# Fitting a Nanobody to a Helical Patch on a Bacterial Lipoprotein

How do you cover a patch of leucine and valine when glutamate, arginine and glutamine sit right beside it? A binder has to shield the greasy side chains from water without stranding their polar neighbours. That is the problem on this helical surface of a Verrucomicrobiaceae lipoprotein. Every structure and outcome here comes from prediction, not measurement.

Here is the target: MKSLPLLALASLLLCSCSGTHSTIRDGYAYQMTEDQAGTLVDTVIRSNIVNDRMLPGSKLVASGYDRAMTDTQTYTATAVAVPRLNAYGFEVQHEGTMFNGPTKAKHIFATLNERAALVGPRVSVK

And here is the starting nanobody: QVKLEESGGGLVQAGRSLRLSCAASEHLSRLGYMGWFRQAPGKERESVAVIEVKSGSTSYADSVKGRFTISRDNAKKTLYLQMNSLKPEDTAVYYCAALGADFSDSVSWGQGTQVTVSS

A model of the two together, with the target as the first chain:
């Protein structure tokens, strides 16, 4: 283990935590089953990430990453249940240091909503 | 990617009916979901009617329920939208769309057909 000065180690940790973070969601959901919602987040993340870069997820949460040199961009899509409406809304989170991360997260979010609108009717959560 | 071509649009008086057709380049059984969307000037494109091809399950926007009916003819590779009791608010470009059952490909869109409902 390389020994670093305490301040240098703290600076390295702060640099890792000072990357770009974004969360994208809206006030809409789409009527669909849990299986449809889970398949949708998984496939949209896979189509925007190289296959071997998928991270472990859950039924309603898919994550993957892009890597360029020492930088990693992580994208997470979540299907958020709205049980009273039999619907799922979507949330996309991005974490990383590359400038175009938020733009790709916006693209992933738009793709989720475009496809969800063919699966079921859009409803307002509020 | 399936190719989709809409037809049947035009100018129609309020209260009348129109049927839109969407010809697909492949058998509809190879698709997962199909639907009709519309976009009025200055508005977002919205889902009007959708069908899950395997089950035949249909869903409609509230604004068209009871007036519009989505249907298909597998032999003709054609999706239909029967639009009854048309209102000026239904004026829009109507698009046919398709999505694979596994969601792995992007949505395929037609070029659109204009529907204009006069008072």
């Amino acid at each position: 283990m390389k020994s670093l000065p305490l301040l240098a180690l703290a600076s390295l940790l702060l640099c890792s935590c000072s990357g770009t973070h974004s969360t994208i969601r809206d006030g809409y959901a789409y009527q669909m089953t849990e299986d449809q919602a889970g398949t949708l987040v998984d496939t949209v993340i896979r189509s925007n990430i190289v296959n071997d870069r998928m991270l472990p997820g859950s039924k309603l949460v898919a994550s993957g990453y892009d890597r360029a040199m020492t930088d990693t961009q992580t994208y997470t899509a979540t299907a958020v249940a709205v049980p009273r409406l039999n619907a799922y809304g979507f949330e996309v989170q991005h974490e990383g240091t590359m400038f175009n991360g938020p733009t790709k997260a916006k693209h992933i979010f738009a793709t989720l909503n475009e496809r969800a609108a063919l699966v079921g009717p859009r409803v307002s959560v509020k | 990617q399936v190719k989709l071509e809409e037809s049947g649009g035009g100018l129609v008086q309020a209260g009348r009916s129109l049927r839109l057709s969407c010809a697909a380049s492949e058998h509809l059984s190879r698709l997962g979901y199909m639907g009709w969307f519309r976009q009025a000037p200055g508005k977002e494109r919205e889902s009007v009617a959708v069908i899950e091809v395997k089950s035949g399950s249909t869903s409609y926007a509230d604004s068209v329920k009871g007036r519009f009916t989505i249907s298909r003819d597998n032999a003709k590779k054609t999706l239909y939208l029967q639009m009854n009791s048309l209102k000026p608010e239904d004026t829009a470009v109507y698009y046919c769309a398709a999505l694979g059952a596994d969601f792995s490909d992007s949505v395929s869109w037609g070029q659109g057909t204009q529907v204009t409902v006069s008072s």

Numbering runs sequentially along each chain, with no antibody scheme. Initially, the binder's Tyr33, Phe37, Val50, Ala97, Leu99 and Val107 surround target Leu118, while binder Phe103 reaches target Thr39, Leu40, Thr43 and Val119. Each trial edits the best design so far, the incumbent.

## CDR3 and the helix carrying Leu118

We begin in CDR3 with Ala98 to Met. In prediction, this variant seems to bind about as strongly as the incumbent. Both side chains only graze target Leu118, so the extra length finds nothing new, and we keep alanine.

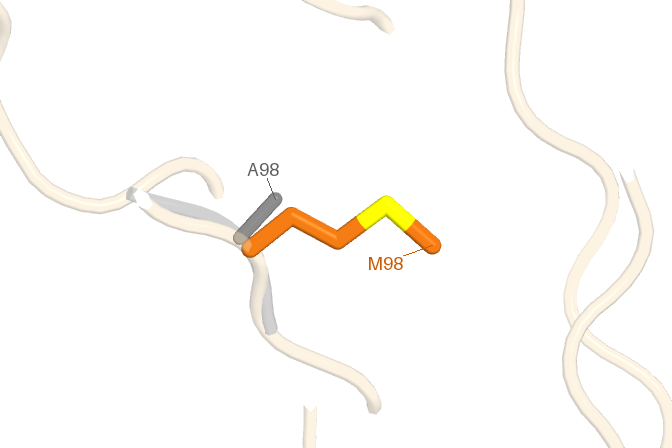
Ala98 to Met, with the old side chain gray and the new one orange; target residues, blue in close-ups, are too distant to appear. Dashes in these pictures mark polar contacts in a single prediction; the text follows the consensus of the predictions, so the two can differ.

Next come Leu99 to Gln and Val107 to Tyr, both in CDR3. Predicted binding deteriorates sharply. The original residues lie against target Arg115 and Leu118, with Val107 also touching target Glu114, and the variant has no reliable placement. Added polarity or bulk could be responsible, but we cannot separate the edits, and neither stays.

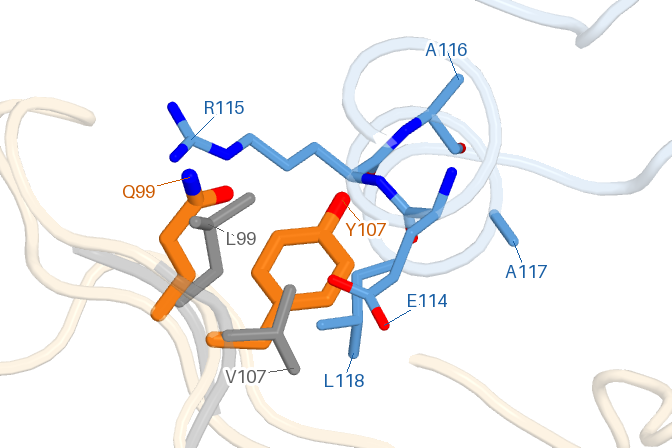
Leu99 to Gln and Val107 to Tyr, overlaid on the earlier pose beside target Glu114, Arg115 and Leu118.

Now take Leu99 to Lys alone. This is expected to leave the binder far less able to bind. No convincing complex emerges, plausibly because lysine brings a positive charge against target Arg115 and the nonpolar Leu118. Leucine stays.

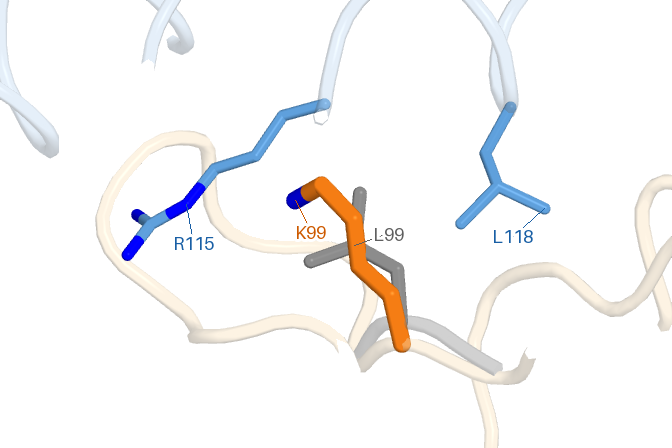
Leu99 to Lys, overlaid on the earlier pose with target Arg115 and Leu118.

One position along, we have Gly100 to Ser. The prediction is that this strengthens binding. Neither residue touches the target steadily, and a salt bridge from binder Glu44 to target Arg122 disappears, so contacts do not explain the gain. Perhaps serine restrains the loop. This becomes the incumbent.

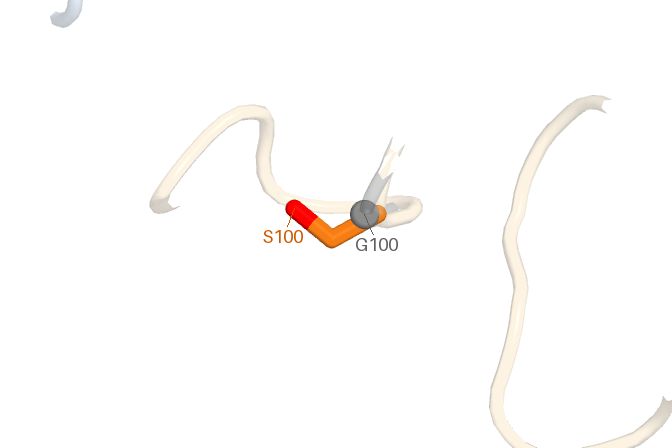
Gly100 to Ser, with no target residue near enough to draw.

The next trial pairs Val50 to Ala in CDR2 with Val107 to Ile. The modelled variant seems to bind more strongly. Both positions keep their target partners: Leu118 for position 50, and Glu114, Arg115 and Leu118 for position 107. Meanwhile, binder Phe37 trades target Ala117 for Glu114, and binder Leu99 leaves target Leu118. One smaller and one larger side chain may fit the helix better, though neither can claim the credit alone. Both carry forward.

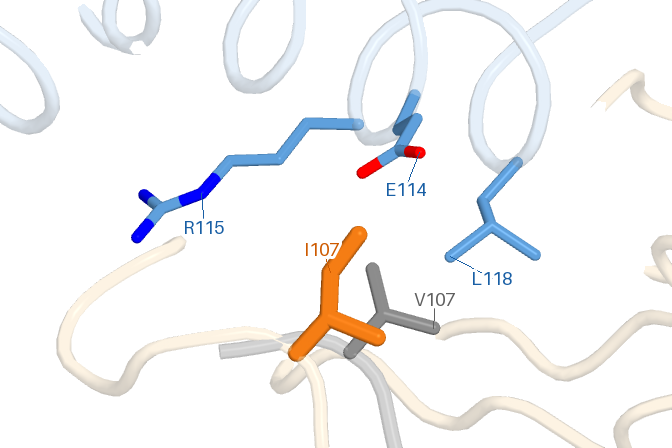
Val107 to Ile, with target Glu114, Arg115 and Leu118.

## CDR1 and the contact with target Gln36

Consider Tyr33 to Trp in CDR1, together with Phe103 to Ser in CDR3. Against the incumbent, computed binding falls steeply. Tyr33 hydrogen-bonds to target Gln36 and rests on Leu118 and Val119, while Phe103 covers target Gln36, Thr39, Leu40, Thr43 and Val119. With one ring enlarged and the other removed, the binder cannot be placed with confidence. Either edit could be responsible, and both are dropped.

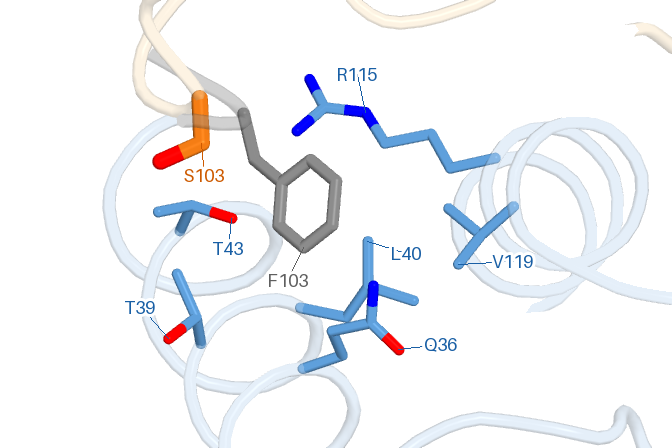
Phe103 to Ser, overlaid on the earlier pose near target Gln36, Thr39, Leu40, Thr43 and Val119.

What about Tyr33 to Gln by itself? We expect a binder much less able to hold the target. Its position becomes uncertain. Glutamine can form hydrogen bonds, but probably cannot replace the ring's broad face against target Leu118 and Val119. We keep tyrosine.

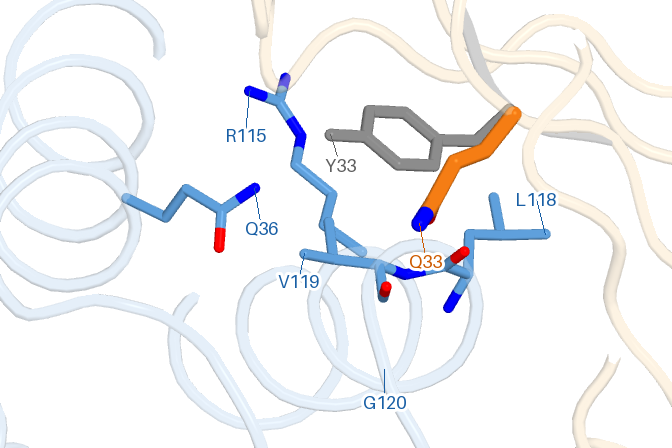
Tyr33 to Gln, overlaid on the earlier pose near target Gln36, Leu118 and Val119.

Also in CDR1, we try Gly35 to Leu. The forecast is much weaker binding. Glycine only brushes target Leu118, and with leucine no dependable arrangement appears. Having no side chain may be what leaves room for the target helix, so glycine remains.

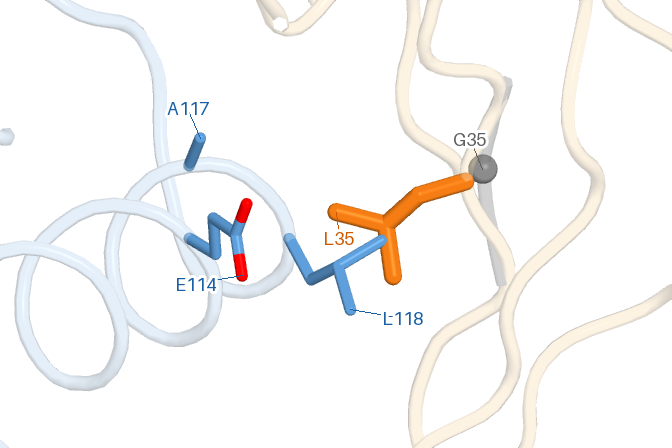
Gly35 to Leu, overlaid on the earlier pose with target Glu114, Ala117 and Leu118.

## CDR3 across both helical stretches

Back in CDR3, we change Asp102 to His. Modelled binding seems about as strong as before. Aspartate skims target Thr39 and Thr43, and histidine skims only Thr39. The backbone hydrogen bond from binder Phe103 to target Arg115 also goes, at no apparent cost. The incumbent stands.

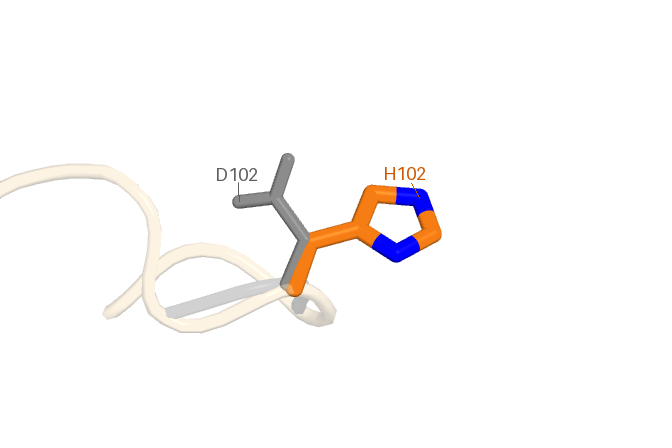
Asp102 to His, with no target residue within drawing range.

Then comes Ala97 to Ile. Predicted binding deteriorates greatly. Both residues contact target Leu118; binder Leu99 regains that same partner, while framework Trp109 stops packing against target Glu114. The branched side chain may crowd the helix, although the contacts alone hardly explain so large a loss. Alanine stays.

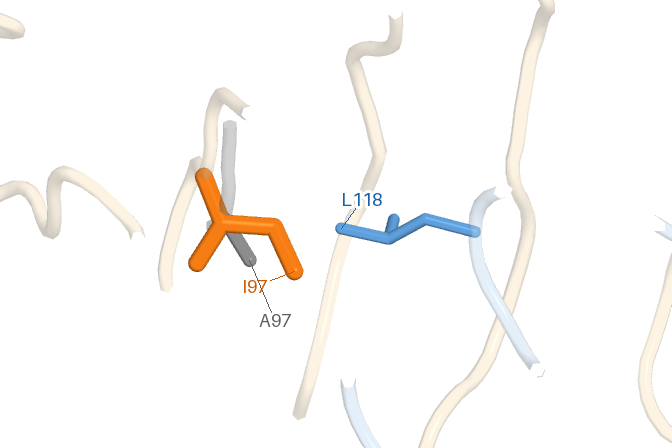
Ala97 to Ile, beside target Leu118.

Now we change Phe103 to Leu. This is expected to leave the binder better able to bind. Leucine keeps the contacts with target Gln36, Thr39, Leu40 and Val119. It no longer packs against target Thr43, but its backbone hydrogen bond moves there from Arg115, and binder Leu99 returns to target Leu118. A smaller hydrophobic group may let the loop settle more comfortably. This is our new incumbent.

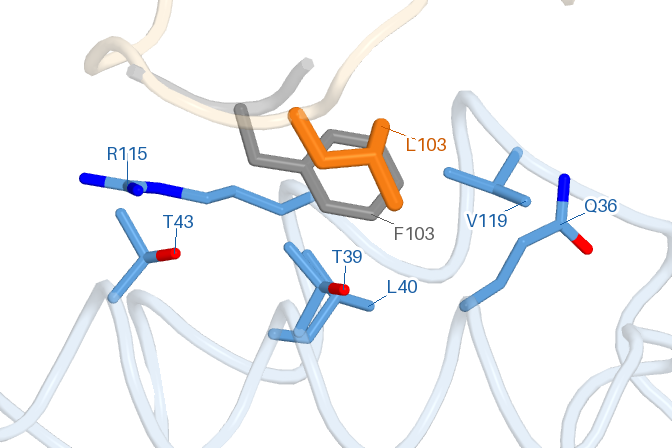
Phe103 to Leu, among target Gln36, Thr39, Leu40, Thr43, Arg115 and Val119.

## Around target Leu118

Here Gly35 to Leu comes paired with Ala50 to Gly. In prediction, the variant appears to bind far less strongly. Both original residues border target Leu118, and the variant finds no trustworthy placement. Leucine at 35 was already damaging alone, so we learn little about glycine at 50. Neither is kept.

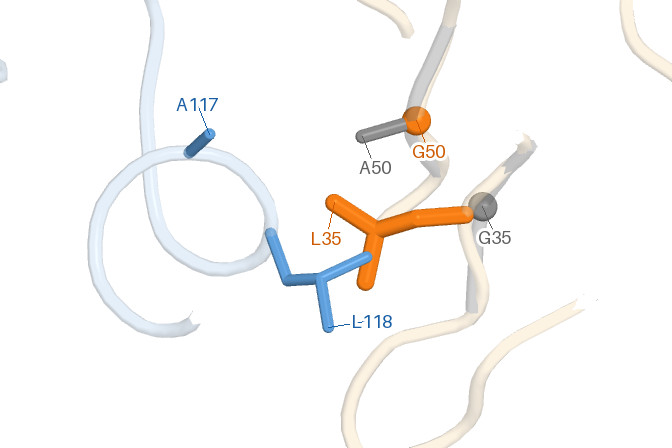
Gly35 to Leu and Ala50 to Gly, overlaid on the earlier pose with target Ala117 and Leu118.

Next, Gly35 to Lys joins Ser104 to Gly in CDR3. Computed binding drops sharply. The original residues only lightly touch target Leu118 and Thr43, respectively, yet the complex becomes uncertain. Crowding at 35 would fit both lysine and leucine, though a looser CDR3 could contribute. We discard both edits.

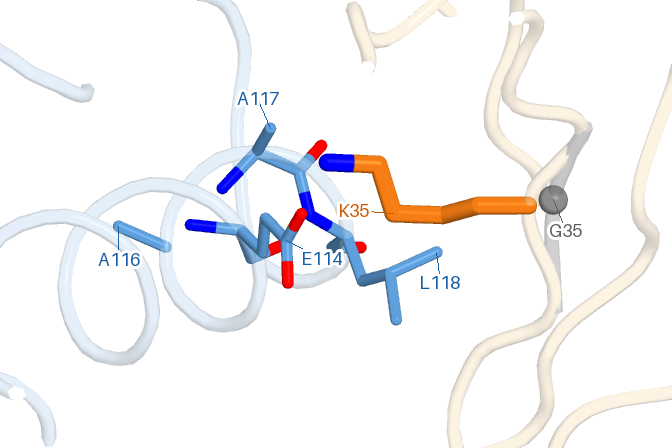
Gly35 to Lys, overlaid on the earlier pose near target Glu114, Ala117 and Leu118.

Take Tyr33 to Phe with Ser106 to Trp in CDR3. The pair is predicted to leave the binder less able to bind. Phenylalanine still covers target Leu118 and Val119 but lacks the hydroxyl that bonds to Gln36. Tryptophan leans on target Arg115, which serine scarcely reached. Elsewhere, binder Ala97 and Leu99 lose target Leu118, and binder Ile107 loses target Glu114. The cost could come from either edit, and we take neither.

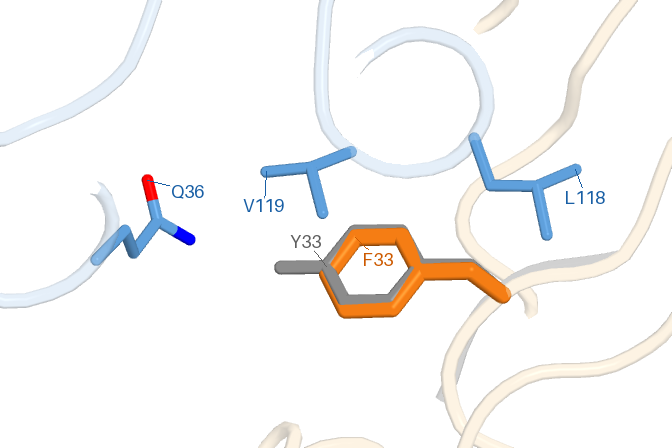
Tyr33 to Phe, with target Gln36, Leu118 and Val119.

## The CDR2 edge and the middle of CDR3

In CDR2, we try Ser59 to Ile. Our expectation is essentially unchanged binding. Isoleucine keeps the contact with target Pro121 and adds Gly120, while binder Ala97 loses target Leu118. These changes may offset each other, and serine stays.

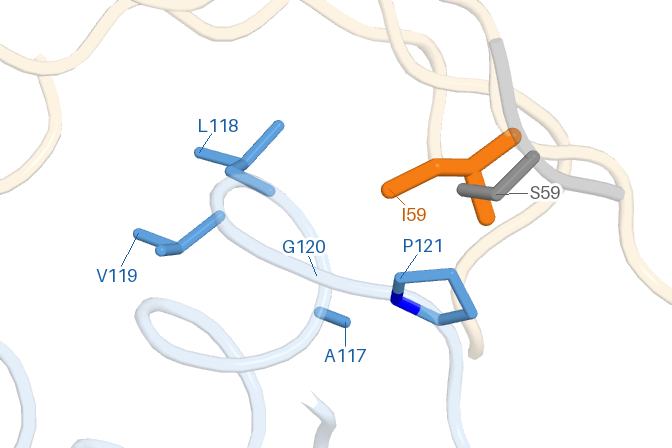
Ser59 to Ile, near target Leu118, Gly120 and Pro121.

Returning to CDR3, we change Ser100 to Thr. The modelled variant seems to bind about as well as the incumbent. Neither residue makes a lasting target contact. Binder Leu103 loses its backbone hydrogen bond to target Thr43, which suggests that bond matters little. We retain serine.

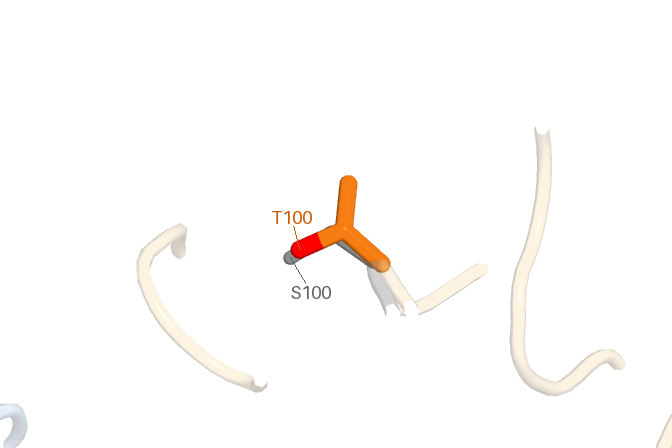
Ser100 to Thr, with no target residue close enough to show.

Now consider Leu103 to Gly. Predicted binding deteriorates severely. The backbone hydrogen bond to target Thr43 survives, but the packing against Gln36, Thr39, Leu40 and Val119 vanishes. This position's value therefore seems to lie in its side chain, and leucine stays.

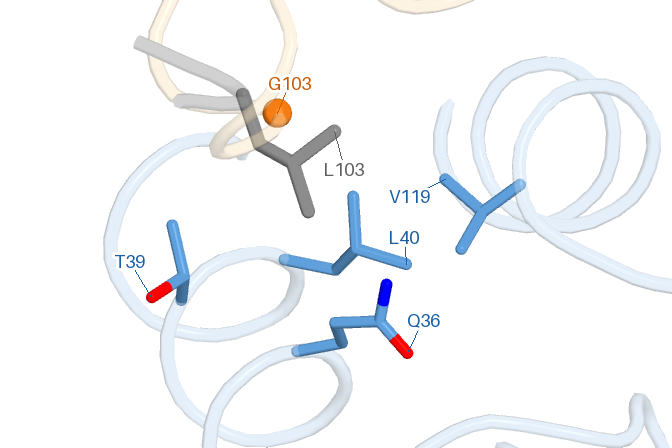
Leu103 to Gly, with target Gln36, Thr39, Leu40 and Val119.

## The whole interface

The best design overall is: QVKLEESGGGLVQAGRSLRLSCAASEHLSRLGYMGWFRQAPGKERESVAAIEVKSGSTSYADSVKGRFTISRDNAKKTLYLQMNSLKPEDTAVYYCAALSADLSDSISWGQGTQVTVSS

It carries Val50 to Ala, Gly100 to Ser, Phe103 to Leu and Val107 to Ile. Its predicted binding is far better than the starting nanobody's, and its interface is modelled with confidence.

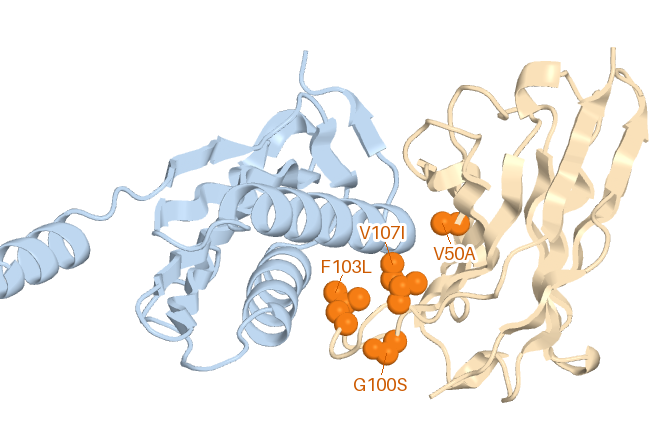
The final complex, with the target pale blue, the binder pale orange and the changed side chains as orange spheres.

So what does this target want? The predictions favor a close, largely nonpolar enclosure for its Leu118, built from binder Tyr33, Phe37, Leu99 and Ile107, with small residues at 35, 50 and 97. Ala50 and Ile107 are supported only as a pair. They favor leucine at binder position 103 to span the two helical stretches, and serine or threonine at 100. Around that core, binder Tyr33 hydrogen-bonds to target Gln36, binder Asp105 makes a backbone hydrogen bond to target Arg115, and binder Arg45 forms a salt bridge with target Glu114.

On the binder, the predictions argue against bulk at 35 or 97, a positive charge at 99, losing the ring at 33, and stripping the hydrophobic side chain from 103.